The binder covers a mixed surface on a phage head closure protein from Bacillota: aromatic and aliphatic side chains on its strands, the loop at its N-terminus, and a neighbouring stretch of helix and loops rich in acidic residues. The binder is an antibody Fv. All structures and outcomes here are a model's predictions, unverified by experiment.

Target: MTTSLDDVIKLLKLQKSKNEIGDTVEIPIPREVFAKKKSIRQSEFYQSQSSGLKPEIAFDIWEMDYENETQLEYENKTFKIIRTYSRNDEMLELICEGMSVNG

Starting design: VH: EVKLVESGGDLVKPGGSLKLSCAASGFTFSDHALSWVRQTPDKRLEWVATILKDGTSTYYPDSVKGRFTISRDNAKNTLYLQIDSLKSEDTAIYFCARLDPNIIMDYWGQGTSVTVSS VL: DIVMTQSPATLSVTPGDRVSLSCRASQTVSTSVHWYQQKSHESPRLLIKFASQLESGIPSRFSGSGSGSDFTLSINSVEPEDVGVYYCQNRKSMEVTFGGGTKLEIK

Folding the sequences together gives this model.
């Protein structure tokens, strides 16, 4: 059995910075990690309904690559990490819902 | 049989440029990410570049960023490393390495020697 | 930012000895440590994945253990062909770091 990490995601850490006129802003600092994209399982849909959450996509990553980020970017879309599951000593599953609002 | 063969190593002067090649056979080249790793005269190993399957996602340590350019030609099953603004610390044996699905270097070439000397 | 420190720098042994090579990470890395062997005038060869998983084709006298920050490569009965330098490696995100190596030689 091989774990195939065919995708790359950007884990996002918010960091304070200054713009060109000196105002303090928060900007996401991306860190790329290898990942495997997964569909949301039916059991996760049931849990999400009871909690009012709307999971859209999941990723497996190496647990050591996770630094408790709350957001990630994939294919130019930003997602909120709403749940994490430890798959084994090596892998972590990130359950994500979309954050993009059209308009 | 997985095979990786580096070439293009030479004796060059500081400030010069060199392009290394790595010819691959025995596997589906386009299914693998690839890396360059160099071994300096003191026998230390230093990773210097990675390129993903898409041919456009590339990564470098700060020590070589801006001077090294990794590229690949999937039609020719060949990996390249362009080294510009050569410095004496670039003297090393340069290996190409195939990355497996877990992003682990499972096969290495025999290396090509680069010497930077005035 | 992760530094991999290997000890000892050189290990001189007699064939048949059981040996252990140490690799320490400057921060916890779970089991993300891989081991390579490089014989004289050869390229590195993958021995162990994820601290303890023996690569296909590697003799069973090699084993690995550890998790977190302290890792060990063991050879339970050294053979003359095992002479060479052994490197540990970590990858975090896209950054790859090797230890400085341990030279194994026969007395």
């Amino acid at each position: 059995m091989t774990t195939s990490l065919d995708d790359v995601i950007k884990l996002l850490k918010l960091q304070k910075s200054k713009n060109e006129i000196g105002d303090t802003v928060e900007i996401p600092i991306p860190r790329e990690v290898f990942a495997k994209k997964k569909s949301i399982r039916q059991s996760e849909f049931y849990q999400s309904q009871s909690s009012g959450l709307k999971p859209e996509i999941a990723f497996d990553i190496w647990e050591m690559d996770y630094e408790n980020e709350t957001q990630l970017e994939y294919e130019n879309k930003t997602f909120k990490i709403i749940r994490t599951y430890s798959r084994n000593d090596e892998m972590l599953e990130l359950i994500c819902e979309g954050m993009s609002v059209n308009g | 049989e997985v095979k990786l063969v580096e070439s293009g190593g030479d004796l060059v002067k500081p400030g010069g440029s060199l392009k290394l090649s790595c010819a691959a056979s025995g596997f589906t080249f386009s299914d693998h990410a690839l890396s360059w790793v160099r071994q300096t005269p003191d026998k230390r190993l230093e990773w210097v570049a990675t390129i993903l399957k898409d041919g456009t996602s590339t990564y470098y340590p700060d020590s070589v960023k801006g001077r090294f350019t990794i590229s690949r030609d999937n039609a020719k099953n060949t990996l390249y490393l362009q080294i510009d603004s050569l410095k004496s610390e670039d003297t090393a044996i340069y290996f190409c390495a195939r990355l497996d699905p877990n992003i682990i270097m499972d096969y290495w070439g025999q290396g090509t020697s680069v010497t930077v000397s005035s | 930012d992760i530094v991999m420190t290997q000890s000892p720098a050189t290990l001189s042994v007699t064939p048949g000895d059981r040996v252990s090579l140490s690799c320490r990470a400057s921060q916890t890395v779970s089991t993300s440590v891989h081991w390579y062997q490089q014989k004289s005038h050869e390229s590195p060869r993958l021995l162990i994945k994820f601290a303890s998983q023996l690569e296909s084709g590697i003799p069973s006298r090699f084993s690995g253990s550890g998790s977190g920050s302290d890792f060990t490569l063991s050879i339970n009965s050294v053979e003359p062909e095992d002479v060479g330098v052994y490197y540990c490696q970590n990858r975090k995100s896209m950054e790859v770091t090797f230890g400085g190596g341990t030279k194994l030689e026969i007395k």

Binder residues carry H: for the heavy chain or L: for the light chain, while target residues, such as L5, have no prefix. Numbering runs sequentially along each chain and follows no antibody scheme.

At the start, both chains surround the target's F34 and W62. The heavy chain also meets the N-terminal loop, and the light chain covers M64 and the acidic residues nearby. Each trial mutates the working design, the best so far, and is compared with it.

## Trial 1

Are L:V29A, L:S30N and L:S93L together likely to reinforce the interaction with the target? No, they likely undermine it severely.

In the working design, L:V29 rests against M64, L:S30 hydrogen-bonds to the D89 backbone, and the L:S93 backbone bonds to D65. The variant cannot be placed reliably, so its contacts offer no explanation, and no single mutation can be blamed.

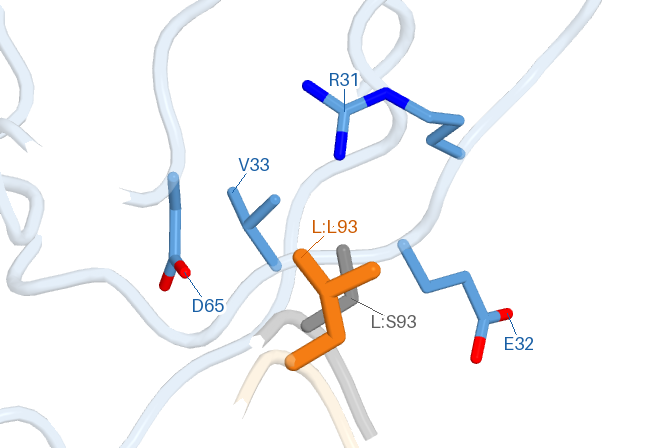
L:S93L near R31, E32, V33 and D65, with the old side chain gray, the new one orange and the target's residues blue. These views use one predicted model apiece and draw its polar contacts as dashes; the text counts only contacts that most of the models share.

## Trial 2

True or false: with H:I103M, L:R91I and L:M94N, the binder is predicted to bind less well than the working design. True, far less well.

The original residues all touch F34, and L:R91 also forms a salt bridge with D65. No dependable complex emerges, but removing that charge while making L:M94 polar plausibly disrupts the centre of the interface.

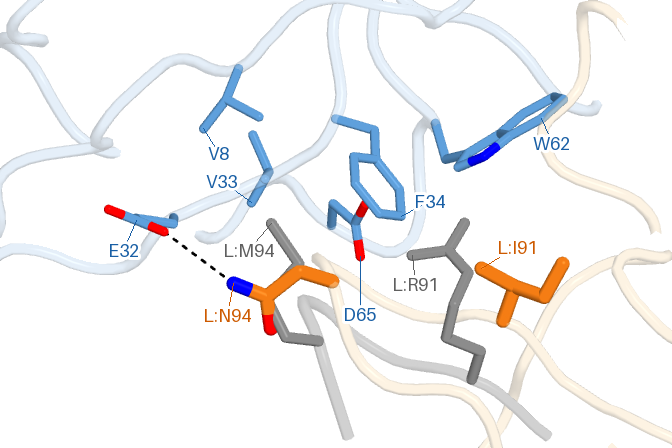
L:M94N and L:R91I with the target's V8, E32, V33, F34, W62 and D65.

## Trial 3

Are H:L52I and L:S32T tolerated without loss of affinity? Yes, predicted affinity is about unchanged.

Threonine at L:32 keeps the contact with M64 and reaches W62. Isoleucine at H:52 only grazes V8 and F34, whereas leucine sits firmly against F34. A gain and a loss may cancel. Neither mutation is carried forward.

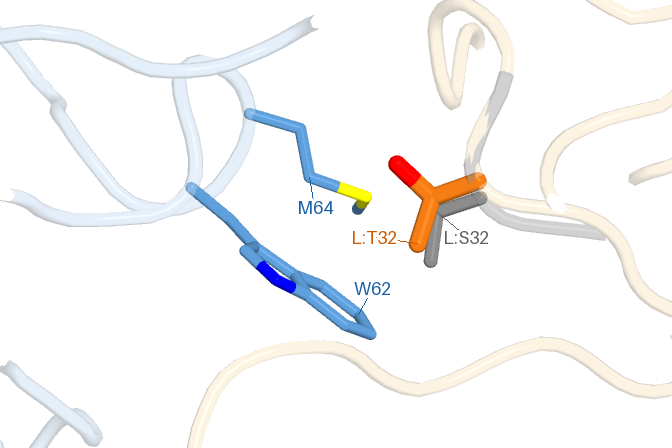
L:S32T beside the target's W62 and M64.

## Trial 4

Is the variant with L:V29P, L:S30A and L:K92N expected to keep, gain or lose binding? It is likely to lose a great deal.

The model finds no convincing arrangement for it. On chemical grounds, alanine lacks the hydroxyl that L:S30 offers the D89 backbone, asparagine cannot replace the salt bridge from L:K92 to E67, and proline may distort CDR-L1 beside M64.

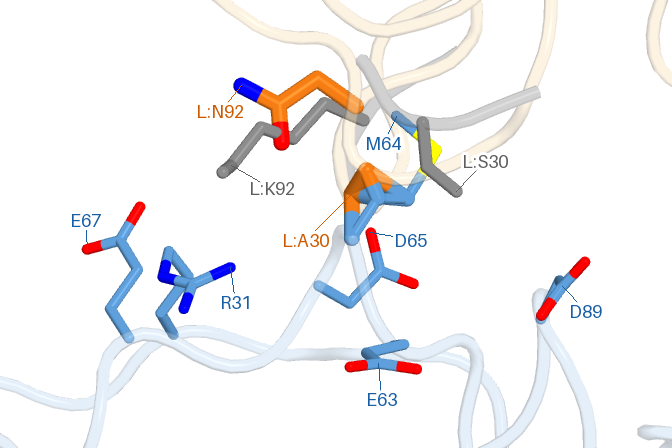
L:K92N and L:S30A near the target's M64, D65, E67 and D89.

## Trial 5

Is the interaction likely to be strengthened by L:V29L, L:S30T and L:S32G? No, it is likely much weakened.

The original CDR-L1 residues lie against M64 and bond to the D89 backbone. Glycine removes a side chain there and may loosen the loop, but the variant's position is too uncertain to show the cause.

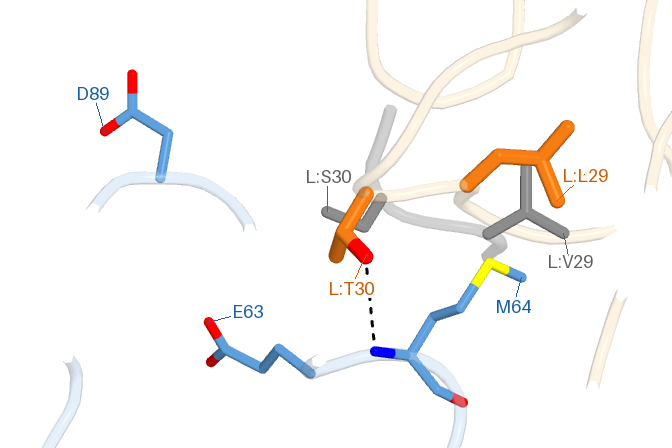
L:S30T and L:V29L with the target's E63, M64 and D89.

## Trial 6

True or false: with H:T56I, H:S57Q and L:S32I, the binder no longer holds the target as well. False; it is predicted to bind better.

Isoleucine at L:32 spans W62 and M64, a hydrophobic pair of which serine reaches only M64. In CDR-H2, H:Q57 brushes V8, while H:56 has no lasting contact before or after. The hydrogen bond to the L5 backbone passes from H:P101 to H:N102, which also meets F34. Fuller burial at L:32 is a plausible cause, though it is not tested alone. All three mutations join the working design.

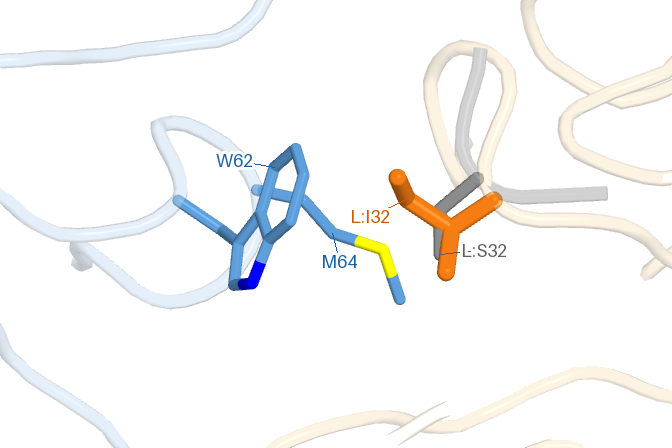
L:S32I beside the target's W62 and M64.

## Trial 7

Is L:K92R tolerated without loss of affinity? No, predicted affinity falls sharply.

Like lysine, arginine at this CDR-L3 position lies against M64 and pairs with E67. However, it brings its positive charge close to the target's R31, which suggests repulsion. CDR-H3 contacts also shift: H:N102 leaves F34 and returns the L5 bond to H:P101, and H:I103 loses W62.

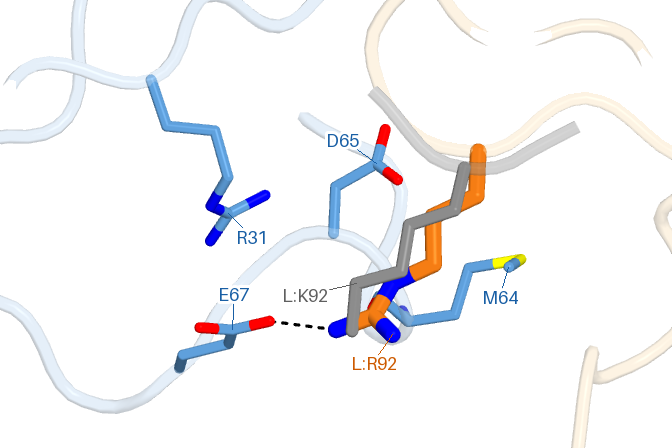
L:K92R among the target's R31, M64, D65 and E67.

## Trial 8

Should we expect H:A33G with H:I103Y to keep, gain or lose binding? The pair is likely to gain binding.

Isoleucine at H:103, in CDR-H3, leans on W62. Tyrosine reaches L5, F34 and W62 and hydrogen-bonds to the L5 backbone, while H:N102 gives up L5 and F34 and L:F50 leaves W62. A ring with a polar tip seems suited to this hydrophobic patch edged by backbone. H:33 makes no steady contact either way, though an indirect effect is possible. Both mutations are kept.

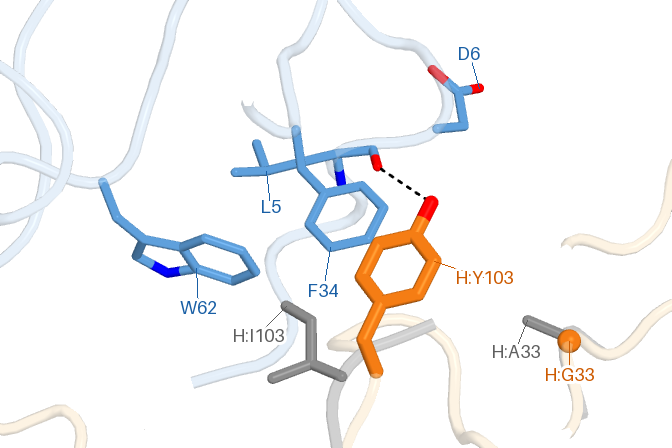
H:I103Y and H:A33G with the target's L5, D6, F34 and W62.

## Trial 9

Is H:Y103W likely to reinforce the interaction? No, it likely undermines it.

Tryptophan retains the hydrogen bond to the L5 backbone and the contacts with F34 and W62, but lies against D6 instead of L5. Trading a hydrophobic neighbour for a charged one may make the bulkier ring a poorer fit. Tyrosine stays.

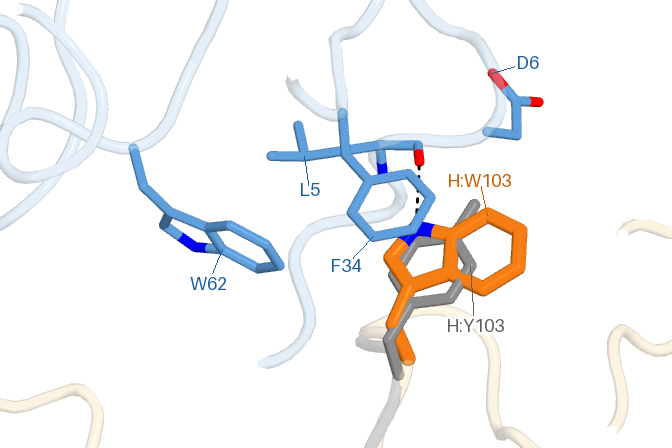
H:Y103W near the target's L5, D6, F34 and W62.

## Trial 10

True or false: with H:N102L, H:Y103I and L:M94T, binding falls below that of the working design. True, predicted binding is far weaker.

Leucine at H:102 settles against T3, which asparagine only skims. But isoleucine at H:103 loses W62 and the bond to the L5 backbone, and threonine at L:94 loses V8 and V33. These losses may dominate, though this trial cannot separate the mutations.

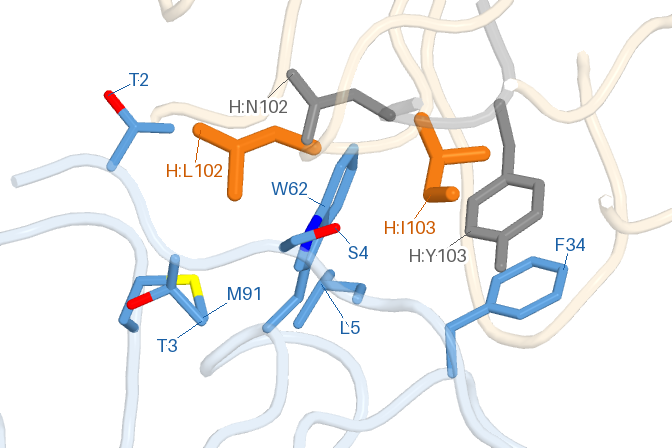
H:Y103I and H:N102L near the target's T3, S4, L5, F34 and W62.

## Trial 11

Can the binder take H:Y59R and H:N102D without losing affinity? No, a large loss is predicted.

H:Y59 normally rests on E32 and hydrogen-bonds to it, while H:N102 sits loosely by the N-terminal loop and W62. Both mutations add charges that may be costly to bury, but there is no trustworthy structure to confirm this.

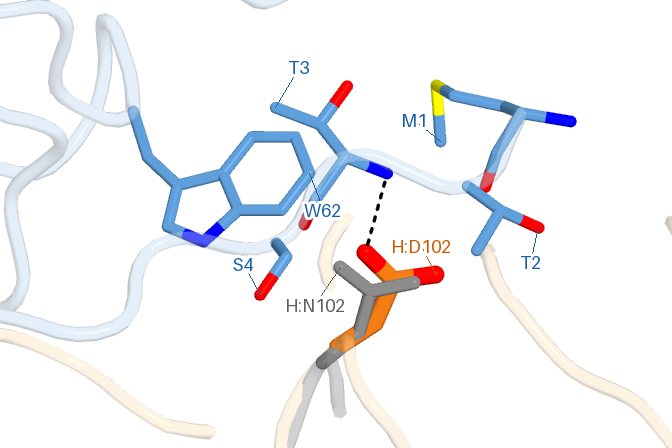
H:N102D with the target's M1, T2, T3, S4 and W62.

## Trial 12

With H:G33 and H:Y103 now in place, is L:K92R expected to keep, gain or lose binding? It is likely to lose binding.

Arginine preserves the M64 contact and the E67 salt bridge, but lacks lysine's close fit against E67 and again approaches R31. Seeing this in two backgrounds supports the inference that like charges repel here.

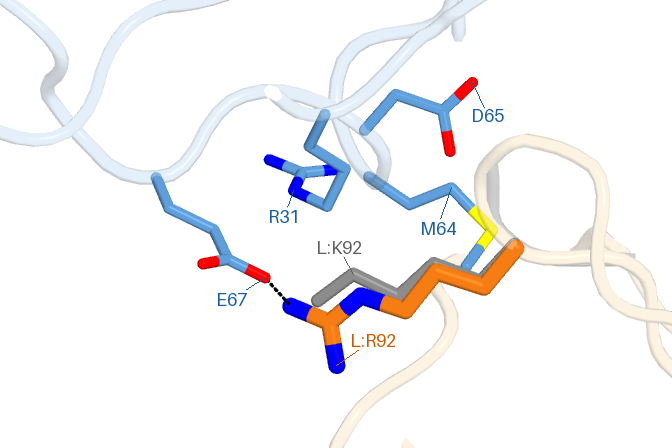
L:K92R beside the target's R31, M64, D65 and E67.

## Trial 13

Are H:L52V and L:S30Y likely to strengthen the interaction? No, they likely weaken it greatly.

The shorter valine at H:52 scarcely reaches F34. Tyrosine at L:30 lies along E63 and M64 but gives up serine's hydrogen bond to the D89 backbone. Either loss, or both, could be responsible.

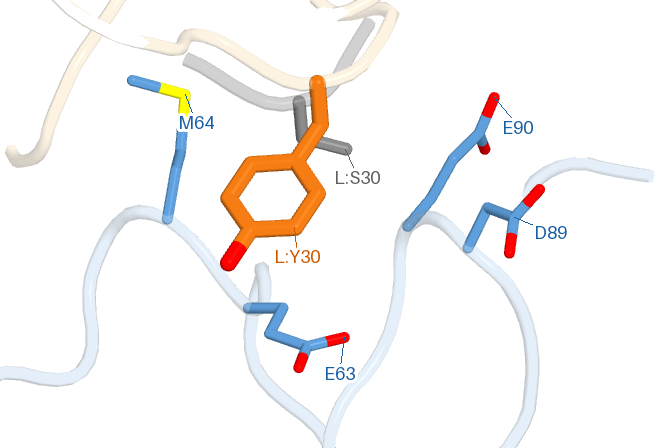
L:S30Y near the target's E63, M64, D89 and E90.

## Trial 14

True or false: with L:M94T alone, the binder no longer binds as well. True, it is predicted to bind much less well.

Methionine stretches from CDR-L3 across V8, E32, V33 and F34. Threonine, short and branched, keeps only E32 and F34. Elsewhere, H:Y103 loses W62 and L:S93 loses R31. These strands appear to need a long, flexible hydrophobic side chain, which may also explain much of trial 10.

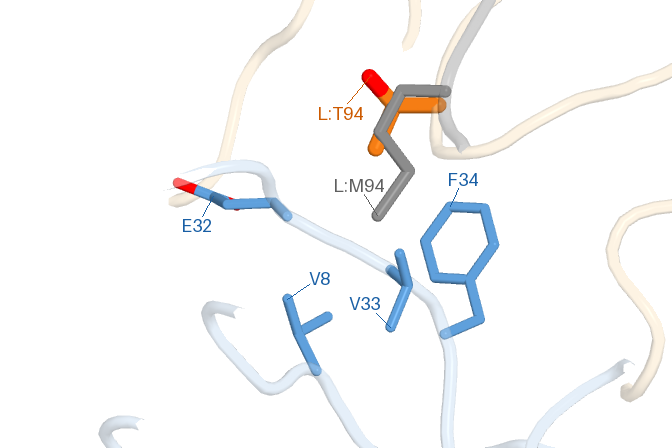
L:M94T with the target's V8, E32, V33 and F34.

## Trial 15

Are H:Y103M and L:R91N tolerated with affinity intact? No, predicted affinity drops steeply.

Both original residues touch F34, and H:Y103 also engages L5 and W62. The variant has no reliable placement, so the cause is uncertain, but methionine lacks tyrosine's ring and hydroxyl, and asparagine lacks arginine's reach and charge.

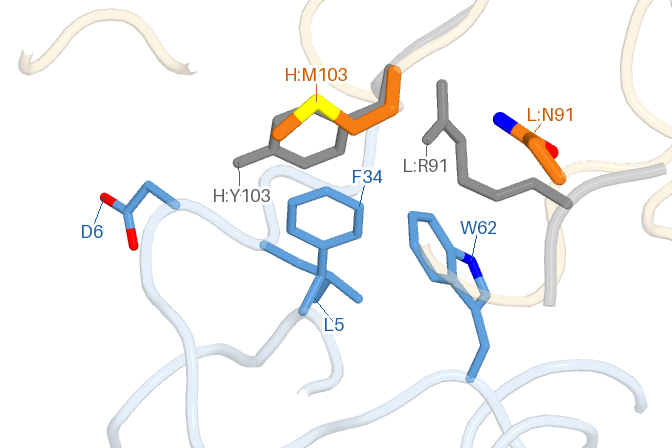
H:Y103M and L:R91N, laid onto the working design's pose, with the target's L5, D6, F34 and W62.

## Trial 16

Would you expect the L:S30R variant to keep, gain or lose binding? It is likely to keep about the same binding.

Arginine maintains the hydrogen bond to the D89 backbone, lies along E63 and M64, and forms a salt bridge with E63. L:R91 pairs with D65, but L:I32 loses W62. That loss, or the cost of desolvating the charges, may offset the gains. Serine stays.

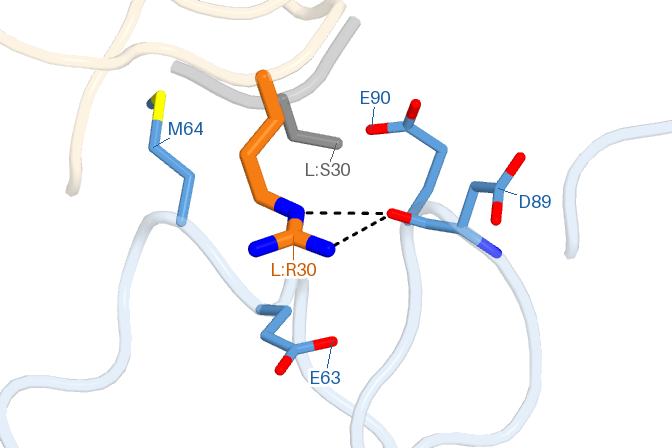
L:S30R beside the target's E63, M64, D89 and E90.

## Trial 17

Is the interaction likely to be reinforced by H:N102L alone? Yes, it is likely reinforced.

Where asparagine makes only glancing contact, leucine nestles against T3, S4, L5 and W62. H:P101 regains S4 and its backbone bond with L5, and H:K53 its salt bridge with D6, although H:Y103 leaves W62. A hydrophobic side chain here seems to seat the N-terminal loop, which suggests that the other mutations in trial 10 cause the loss there. H:N102L joins the working design.

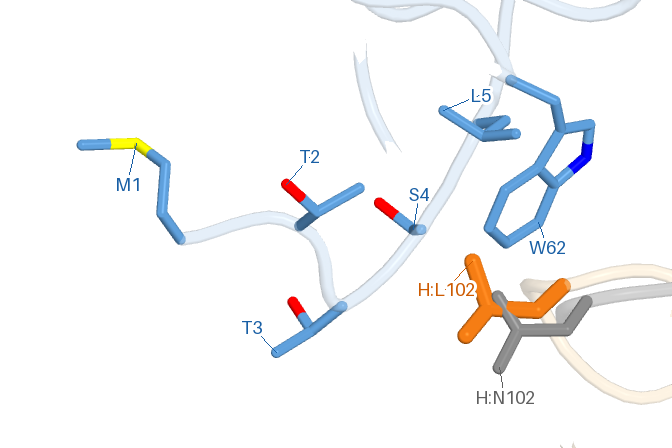
H:N102L with the target's M1 through L5 and W62.

## Trial 18

True or false: with H:Y103D, the binder holds the target less well than the working design. True, predicted binding is weaker.

Aspartate still touches F34 but loses both the packing and the hydrogen bond with L5. H:L102 also leaves L5, and the salt bridge from H:K53 to D6 breaks. A short, charged side chain seems ill suited to this hydrophobic patch, and tyrosine stays.

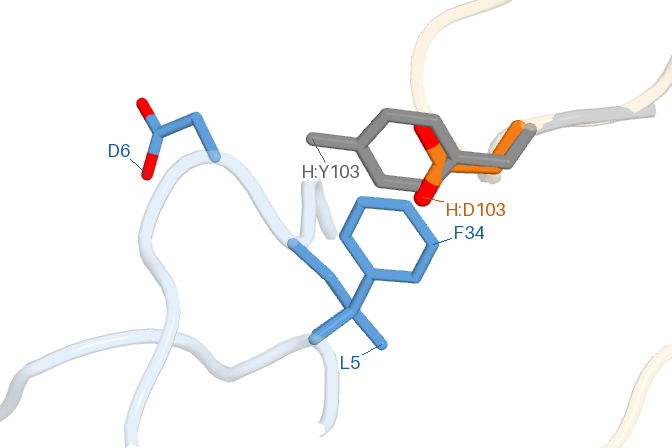
H:Y103D near the target's L5, D6 and F34.

## The final design

The best design overall comes from trial 17. It carries H:A33G, H:T56I, H:S57Q, H:N102L, H:I103Y and L:S32I, has a confidently modelled interface, and is predicted to bind far better than the start.

Final design: VH: EVKLVESGGDLVKPGGSLKLSCAASGFTFSDHGLSWVRQTPDKRLEWVATILKDGIQTYYPDSVKGRFTISRDNAKNTLYLQIDSLKSEDTAIYFCARLDPLYIMDYWGQGTSVTVSS VL: DIVMTQSPATLSVTPGDRVSLSCRASQTVSTIVHWYQQKSHESPRLLIKFASQLESGIPSRFSGSGSGSDFTLSINSVEPEDVGVYYCQNRKSMEVTFGGGTKLEIK

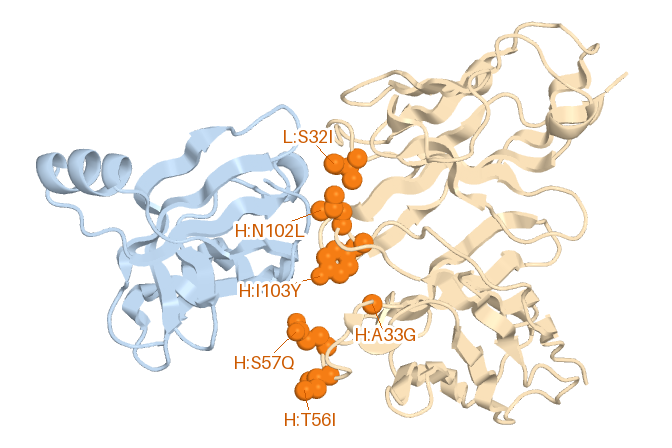
The whole final complex, with the target pale blue, the binder pale orange and the side chains that differ from the start as orange spheres.

## What this target wants

The predictions favor close hydrophobic cover over L5, F34, W62 and M64. In CDR-H3, that means leucine at H:102 against the N-terminal loop and tyrosine at H:103, combining a ring with a hydrogen bond to the target's backbone. At L:94 they favor methionine's long reach across the strands. Isoleucine at L:32 and leucine at H:52 fit the same pattern, though their evidence comes from combined mutations.

Around this core, the predictions favor lysine at L:92 for E67 and a hydrogen-bond donor at L:30 for the D89 backbone, where serine and arginine do about equally well. H:Y59, L:V29 and L:R91 look worth keeping, although none is changed alone.

The predictions disfavor arginine at L:92 beside R31, tryptophan or aspartate at H:103, and a short polar residue at L:94. On this surface, a side chain's shape and reach appear to matter as much as its chemical class.